Substitutions in an antibody Fv against a glutaredoxin domain

The target was a glutaredoxin domain-containing protein from Planctomycetota. Its site combined a helical stretch with neighbouring loops.

Target sequence: MNPTGELLVFTQETCPKCDEAKKKLKAAGMEYKEIRVDTIEGRAEFALHISSINTTPAFYYNGAEYRKVEDVLKQRGK

Starting heavy chain (HC) and light chain (LC) variable domains: VH: QVQLVQSGAEVKKPGSSVKVSCKASGGIRRLLAVSWVRQAPGQGLEWMGGIYLINGKTNYAQKFQGRVTITADESSAYMELSSLRSEDTAVYYCATEDYDYNDPAFAYWGQGTLVTVSS VL: DIQMTQSPSTLSASVGDRVTITCRASQNFGNSFAWYQQKPGKAPNLLIYKASNLATGVPSRFSGSGSGTEFTLTISSLQPDDLATYYCQQGLFIPTFGQGTKVEVK

The two are predicted to dock like this:
């Protein structure tokens, strides 16, 4: 079952964990919008969606924030 | 093209609190965020915390967590530091980024507010 | 937290000298990295953003380079007006400054 919301993936330049997370999402066939927090627009969008995480990668999916890509993948099909 | 103007110097006793204001030309709400940075005499720069103006989300340096409160209204951002000690004597700056640089670097700084903590 | 270490702490050089200041980070941050100049009694002034981009109005004798954990600020030909303390800074979420490098002109 396809997810009903847009997955936002917050990343920054030179972020091996971000690259790894994106690779896992692509391998799982999960579409996402990448948002670069090292831009003003990306930081604004980060502040709108993320309340307790101060690291990258960070994920926003179906109204919730996540630290780990694996936890996002558990939400797939719900 | 952002001018940040801060409130004037203050002299405080140990144990009291201080609240410094920072007013932006064109209104504080035009800014993405305002940060507060202090500098003790002869010392380096130390980030204390910041506030995102779109939703009031704050982030504080661990050293100041529990003693600093950063707020904003339509015209100004504020930094309040409680339980003052002599070590808190410093110049306090507000600072913000430039949208055209598209980077978190602090392109605009207030003039600084000297806070002196002495008995 | 991220640690930023500048070297040297103080340097003295003659007008016309090439001056290099190094900043080392405890972790890799990418290139969201800045340099500031602070003259006595004044607020800091942004020189370099994104590791190598010159801020508006900054003289071309200033340049920045580096990536990963090591960054440099270079003044190609020191001028008397460059008497100042220089700070590096990194951090998207929790800004961290280096301890400063005081530049004295002989």
């Amino acid at each position: 079952m396809n997810p009903t919301g847009e997955l936002l993936v917050f990343t920054q330049e030179t972020c091996p964990k971000c690259d790894e997370a994106k690779k896992k999402l692509k391998a799982a066939g999960m579409e996402y919008k990448e948002i670069r927090v090292d831009t003003i627009e990306g930081r604004a969008e980060f502040a709108l969606h993320i309340s307790s995480i101060n690291t990258t990668p960070a994920f926003y999916y179906n109204g919730a924030e996540y630290r780990k890509v694996e936890d996002v993948l558990k939400q797939r099909g719900k | 093209q952002v001018q940040l103007v801060q409130s004037g110097a203050e002299v405080k006793k140990p144990g009291s609190s201080v609240k410094v204001s920072c007013k932006a030309s064109g209104g504080i709400r035009r800014l993405l965020a305002v940060s507060w940075v202090r500098q003790a005499p002869g010392q380096g720069l130390e980030w204390m915390g910041g506030i995102y103006l779109i939703n009031g989300k704050t982030n504080y340096a661990q050293k100041f967590q529990g003693r600093v409160t950063i707020t904003a209204d339509e015209s100004s951002a504020y930094m309040e530091l409680s339980s003052l000690r002599s070590e808190d004597t410093a110049v306090y700056y507000c600072a913000t980024e430039d949208y055209d640089y598209n980077d978190p670097a602090f392109a605009y700084w207030g003039q600084g507010t000297l806070v002196t903590v002495s008995s | 937290d991220i640690q930023m270490t500048q070297s040297p702490s103080t340097l003295s050089a003659s007008v016309g000298d090439r001056v290099t200041i190094t900043c080392r980070a405890s972790q890799n941050f990418g290139n969201s990295f800045a340099w500031y100049q602070q003259k006595p009694g004044k607020a800091p002034n942004l020189l370099i953003y994104k590791a190598s981009n010159l801020a508006t109005g900054v003289p071309s004798r200033f340049s920045g380079s580096g990536s990963g954990t090591e960054f440099t600020l270079t003044i190609s030909s020191l001028q008397p007006d460059d008497l100042a303390t220089y700070y590096c800074q990194q951090g998207l979420f929790i800004p961290t400054f280096g301890q400063g490098t005081k530049v004295e002109v002989k």

The helical part spanned target I40 to L48, and the loops included Q12 to T14, V37 to T39 and N54 to T56. Numbering runs sequentially along each chain, and binder residues carry an HC or LC label. All structures and binding effects were computational predictions, with no experimental measurements behind them. Each design was built on and compared with the current lead, initially the starting Fv.

The first design combined LC N31S and LC F93Q, and predicted binding was reduced. LC N31 had only grazed target E13, but LC F93 in CDR-L3 had rested against target V37, F46 and N54 to T56. The variant could not be placed reliably, though polar glutamine plausibly suited that partly hydrophobic patch less well.

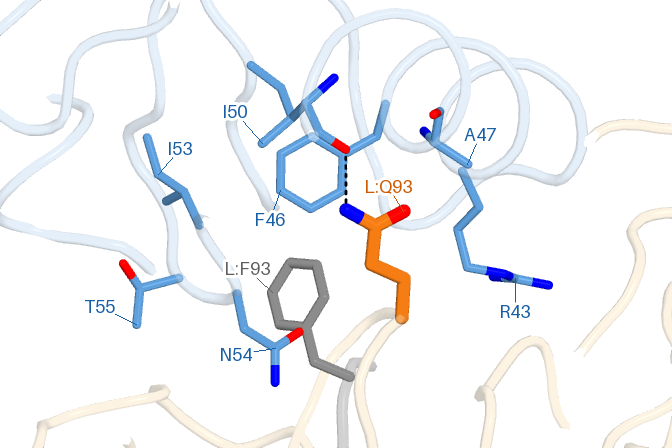
LC F93Q near target F46, N54 and T55, with the old side chain gray, the new one orange and target residues blue. Here and below, any dashes link polar atoms that lie close in one sampled model; some don't hold up in repeat predictions, and the text doesn't count them.

With HC D98T and LC G30E, predicted affinity fell. HC D98 had been at the fringe of target I40, and LC G30 at the fringe of E13 and T14. A glutamate near target E13 might have been repelled, but the new pose was too uncertain to tell.

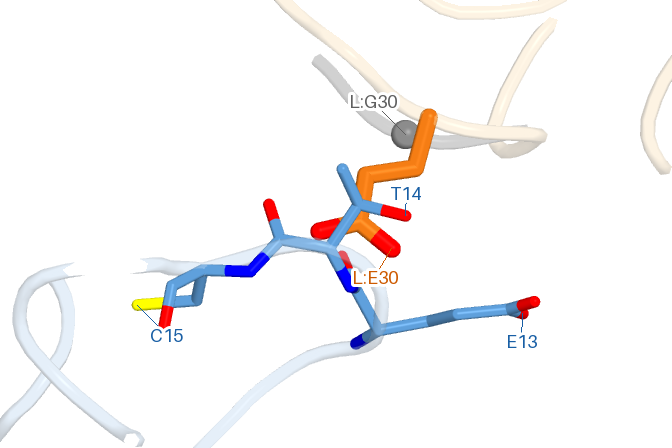
LC G30E near target E13 and T14, with the variant overlaid on the earlier pose.

HC I54Y with LC F29V came out far behind in the prediction. HC I54 in CDR-H2 had lain against target L48, while the LC F29 backbone had hydrogen-bonded to target Q12. No dependable pose emerged to show whether the larger tyrosine or the smaller valine was at fault.

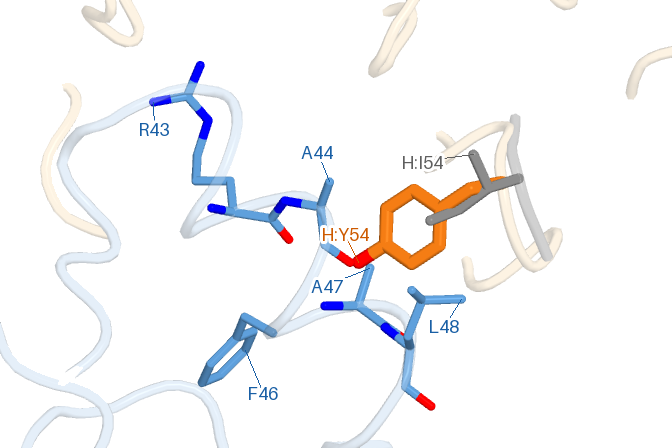
HC I54Y near target A44, A47 and L48, with the variant overlaid on the earlier pose.

For LC S32E plus LC L92Y, predicted affinity fell sharply. LC S32 had brushed target D38, and LC L92 had fitted against Q12, V37 and D38. The variant's position was unresolved, leaving repulsion from target D38 and crowding by the tyrosine as conjectures. The starting Fv remained the current lead.

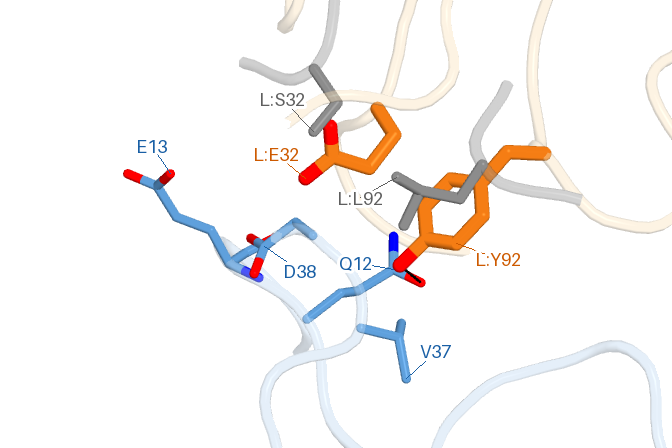
LC L92Y and LC S32E beside target Q12, V37 and D38.

HC N102S, HC D103K and LC F29H together came out ahead in the prediction. In CDR-H3, HC D103 had placed a negative charge near target D38. The lysine instead formed a salt bridge and a backbone-to-backbone hydrogen bond with D38, and also hydrogen-bonded to target Q12. HC S102 gave up the asparagine's contacts with target T39 and I40, and LC H29 only skimmed target N54.

The pose shifted, bringing HC Y52 onto target I40 and A44 and moving HC I54 from target L48 to E41. Relief of charge repulsion may have helped, although no substitution was tested alone. All three entered the current lead.

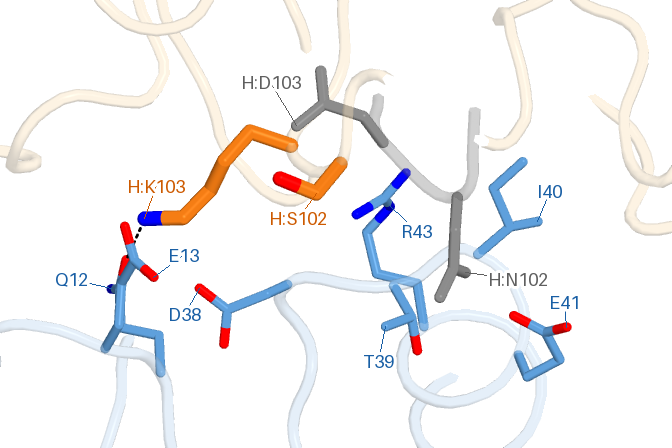
HC D103K and HC N102S near target Q12, D38, T39 and I40.

Predicted binding was improved by HC K103S with LC F93I, and both were carried forward. The serine lost the salt bridge but kept the backbone hydrogen bond to target D38, suggesting that a positive charge was dispensable here. LC I93 still covered target V37, F46 and N54, though no longer T55 or T56. These reduced contacts did not explain the gain.

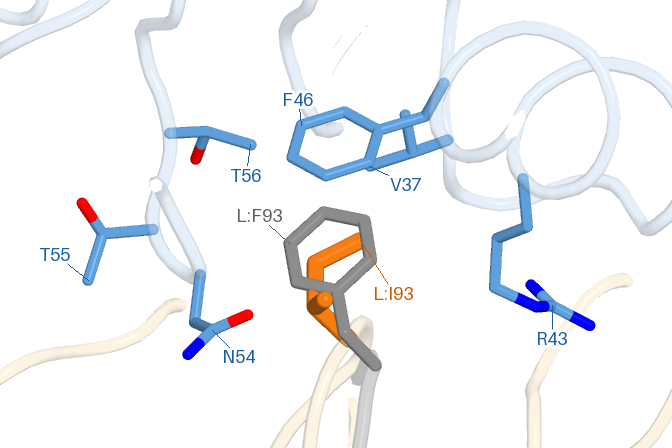
LC F93I beside target V37, F46 and N54.

The combination of HC A33V, HC S102L and LC L92Y greatly reduced predicted binding. HC V33 pressed more closely on target I40, LC Y92 added a hydrogen bond to target E13, and HC L102 stayed peripheral. However, HC S103 lost its bond to target D38, and HC I54 and HC E97 came away from target I40. The added bulk may have displaced more useful contacts than it made.

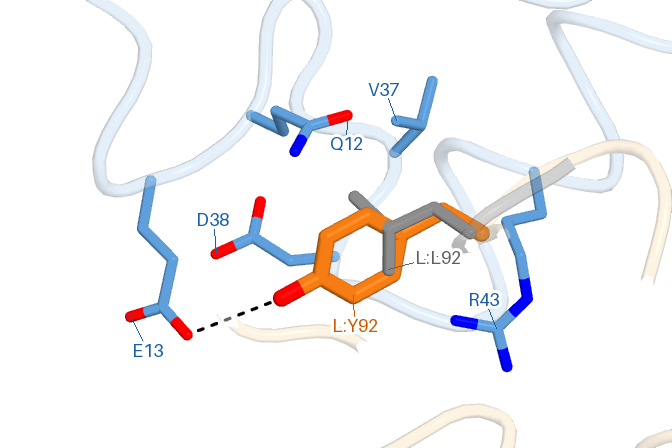
LC L92Y near target Q12, E13, V37 and D38.

HC S102I with LC L92T finished far behind in the prediction. HC S102 had made only glancing contact with target D38 and T39, whereas LC L92 had packed against target Q12 and V37. Smaller, more polar threonine might have covered that surface poorly, but no reliable pose was available to confirm this.

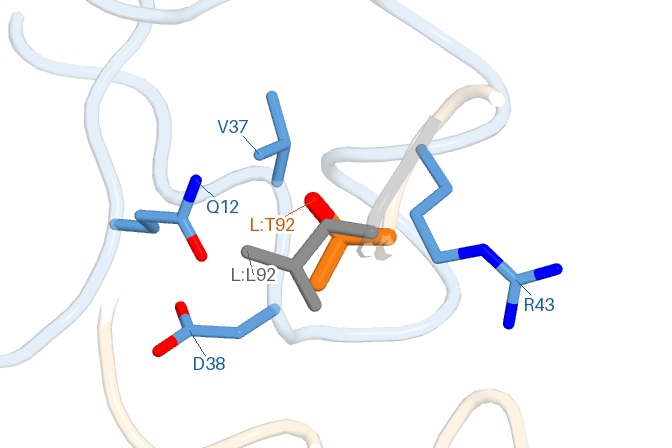
LC L92T near target Q12, V37 and D38.

When HC I54D was paired with LC G30P, predicted affinity fell steeply. The isoleucine had covered target I40, E41 and A44, but the aspartate only just reached A44. A short acidic side chain was probably ill suited to nonpolar surface beside a glutamate. LC P30 lost the glycine's faint contacts, and both the HC S103 bond to target D38 and a salt bridge from LC K50 to target E13 disappeared.

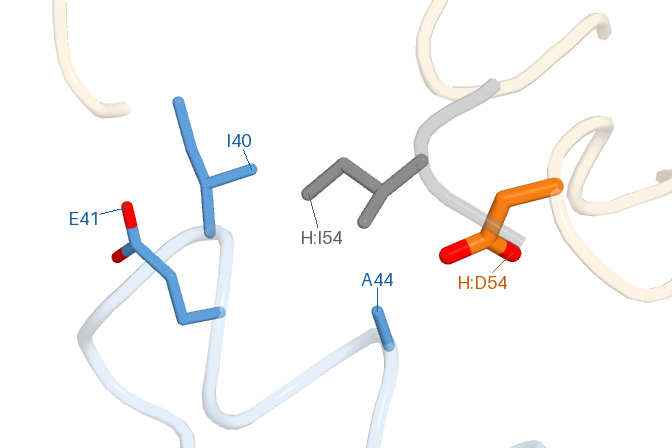
HC I54D beside target I40, E41 and A44.

HC S102R and LC I94Y left predicted binding essentially unchanged. The arginine lay against target D38 but also approached the like charge of target R36, so the effects may have cancelled. LC Y94 leaned on target N54 as the isoleucine had. Neither substitution was kept.

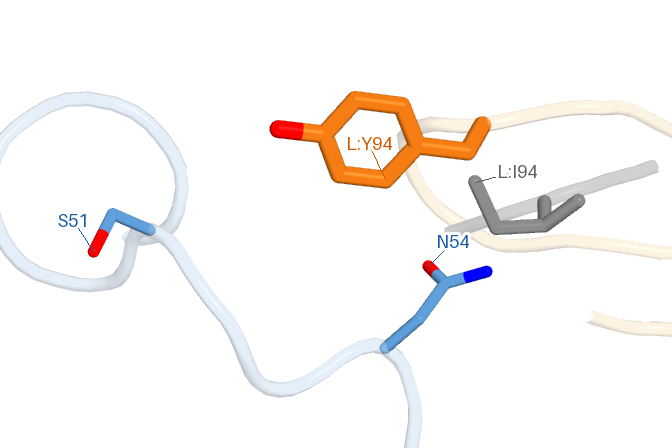
LC I94Y near target S51 and N54.

A design carrying HC Y52F, HC N55R and LC L92V came out behind in the prediction. HC R55 traded a hydrogen bond to the target A44 backbone for bonds to the backbone of A47, L48 and I50, and LC V92 left target Q12 for D38 and R43. In the shifted pose, HC F52 and HC I54 both lost target I40. The new hydrogen bonds apparently did not make up for the lost packing.

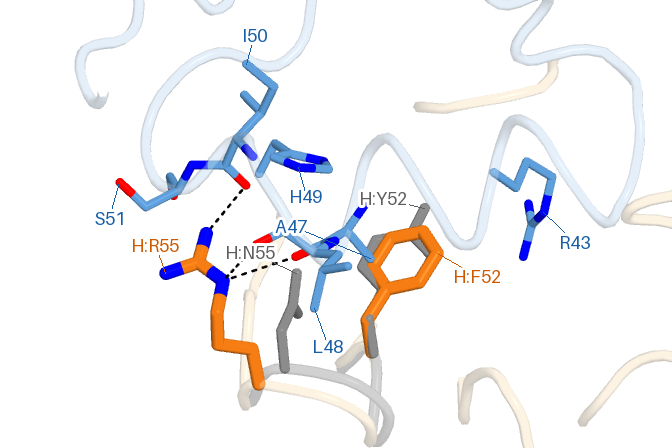
HC N55R and HC Y52F near target R43, A47, L48 and I50, with the old binder overlaid on the new pose.

Predicted binding was much reduced with HC Y52K and LC I94N. The tyrosine had spanned target I40, R43, A44 and A47, whereas the lysine kept only A47 of these, bonding to the backbone there and at I50. LC N94 replaced packing on target N54 with a backbone hydrogen bond. The pose moved, and HC L32 and HC I54 left target I40, suggesting that the ring had helped seat the heavy chain.

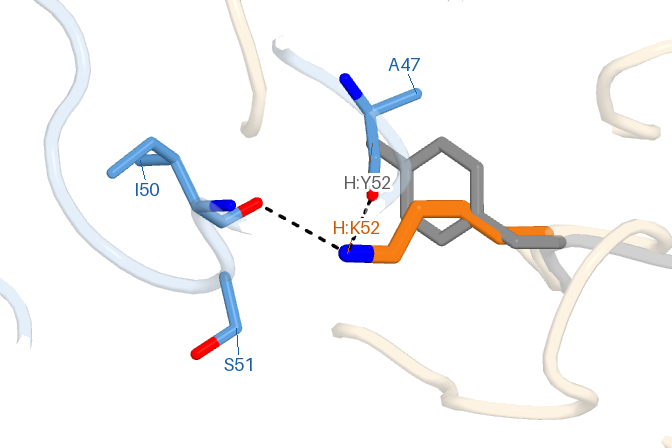
HC Y52K near target A47, I50 and S51, with the old binder overlaid on the new pose.

With HC L31M and HC I54R, predicted affinity fell. Neither leucine nor methionine at HC 31 engaged the target consistently. HC R54 merely grazed target E41 despite their opposite charges, so losing the isoleucine's fit against I40, E41 and A44 was the likelier cause.

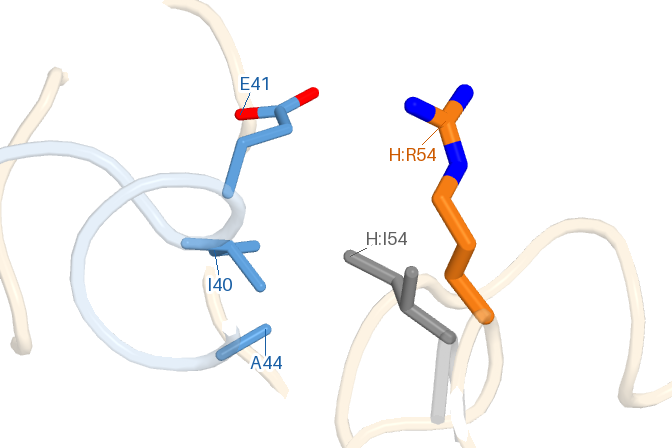
HC I54R beside target I40, E41 and A44.

HC Y52F together with HC S103D ended far behind in the prediction. The phenylalanine retained the tyrosine's partners, but the aspartate lost the backbone bond to target D38 and made no lasting contact. HC I54 and HC E97 also slipped off target I40. Repulsion from D38 would fit the earlier gain when aspartate was replaced here, though the missing tyrosine hydroxyl could have contributed.

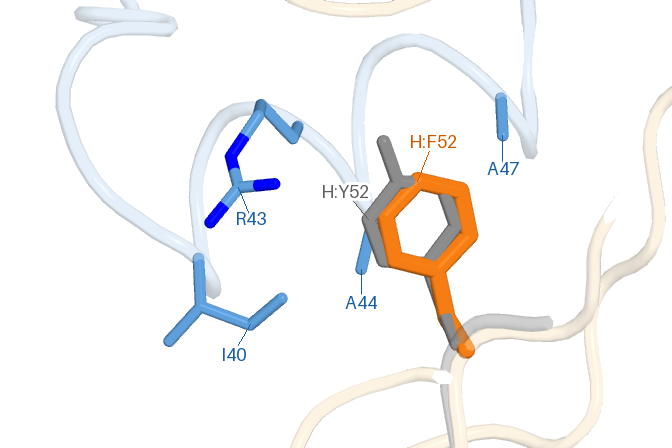
HC Y52F against target I40, R43, A44 and A47.

For HC Y52L, HC N55Y and LC G30L, predicted affinity fell markedly. HC L52 kept only target A47, HC Y55 exchanged a hydrogen bond for packing on target A44 and L48, and LC L30 reached target T56. As the pose shifted, HC I54 lost target I40, E41 and A44. Leucine seemed unable to stand in for the broad aromatic ring.

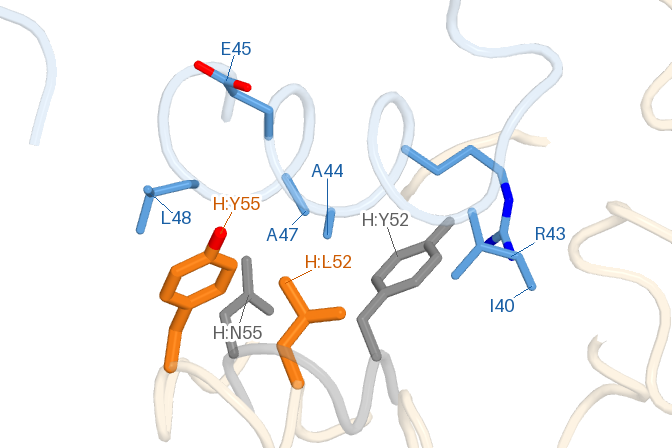
HC Y52L and HC N55Y along target I40, A44, A47 and L48.

HC Y99P with LC L92I improved predicted binding, and both joined the current lead. In CDR-H3, the tyrosine had hydrogen-bonded to and leaned on target E41, while the proline packed against target I40 instead. LC I92 kept the leucine's contacts with target Q12 and V37. Better burial of I40, a stiffer loop or a closer isoleucine fit could each have contributed.

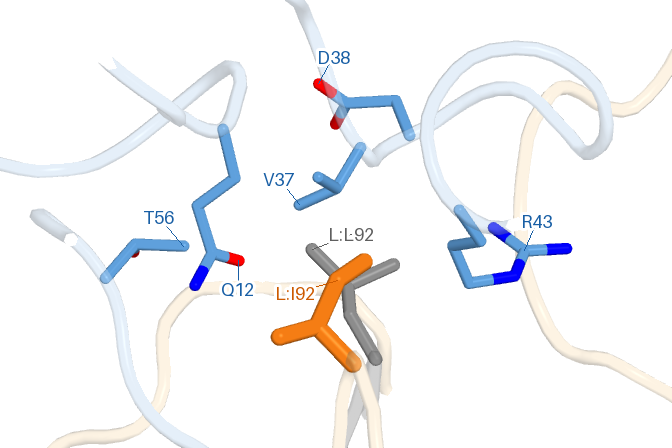
LC L92I near target Q12, V37 and D38.

Predicted binding was reduced by HC Y52F with HC E97Q. The ring at HC 52 kept its contacts, and HC Q97 still touched target I40. The neutral amide, however, lost the glutamate's salt bridge to target R43, and HC P104 also lost contact with R43. This pointed to the charge pair, although every design containing HC Y52F had fared worse.

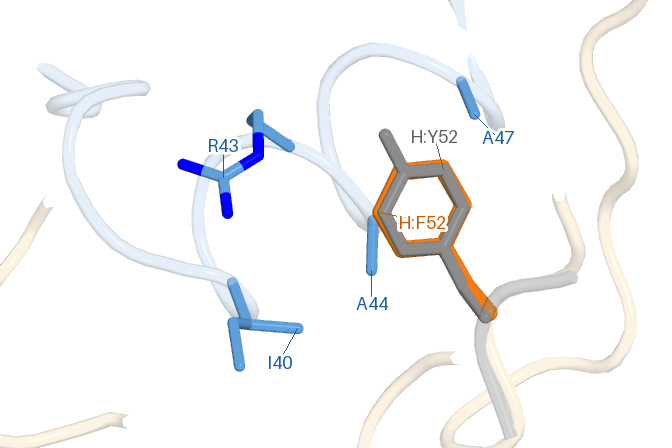
HC Y52F near target I40, R43, A44 and A47.

The best design overall was therefore the one that introduced HC Y99P and LC L92I. It also carried HC N102S, HC D103S, LC F29H and LC F93I. It came out far ahead of the starting Fv in the prediction, with a confidently modelled interface.

Final sequences: VH: QVQLVQSGAEVKKPGSSVKVSCKASGGIRRLLAVSWVRQAPGQGLEWMGGIYLINGKTNYAQKFQGRVTITADESSAYMELSSLRSEDTAVYYCATEDPDYSSPAFAYWGQGTLVTVSS VL: DIQMTQSPSTLSASVGDRVTITCRASQNHGNSFAWYQQKPGKAPNLLIYKASNLATGVPSRFSGSGSGTEFTLTISSLQPDDLATYYCQQGIIIPTFGQGTKVEVK

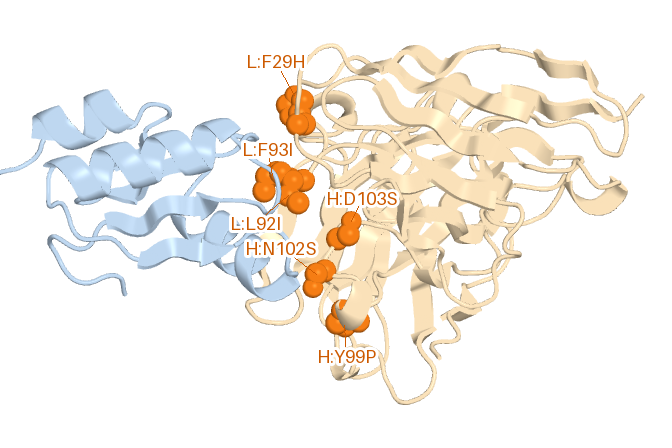
The whole final complex, with the target pale blue, the binder pale orange and side chains that differ from the start as orange spheres.

Because substitutions were made in groups, preferences at single positions remained inferences. On the helix, the predictions favored nonpolar cover around target I40, supplied by HC L32, HC Y52, HC I54 and HC P99. They favored tyrosine at HC 52, reaching across to target A47, and an acidic HC E97 paired with target R43, while HC N55 and HC K57 covered target L48. On the loops, they favored a small neutral HC S103 with its backbone bonded to target D38, and isoleucines at LC 92 and LC 93 against target V37, with the latter also on F46. LC K50 supplied a positive partner for target E13, and the LC H29 backbone bonded to target Q12.

The predictions disfavored acidic residues near target D38, charged or aromatic replacements for HC I54, any tested replacement for HC Y52 or LC G30, and leucine or isoleucine at HC 102. Designs with tyrosine, threonine or valine at LC 92, or glutamine at LC 93, also fared worse. Above all, the predictions favored preserving the packing around target I40, even over gaining new hydrogen bonds elsewhere.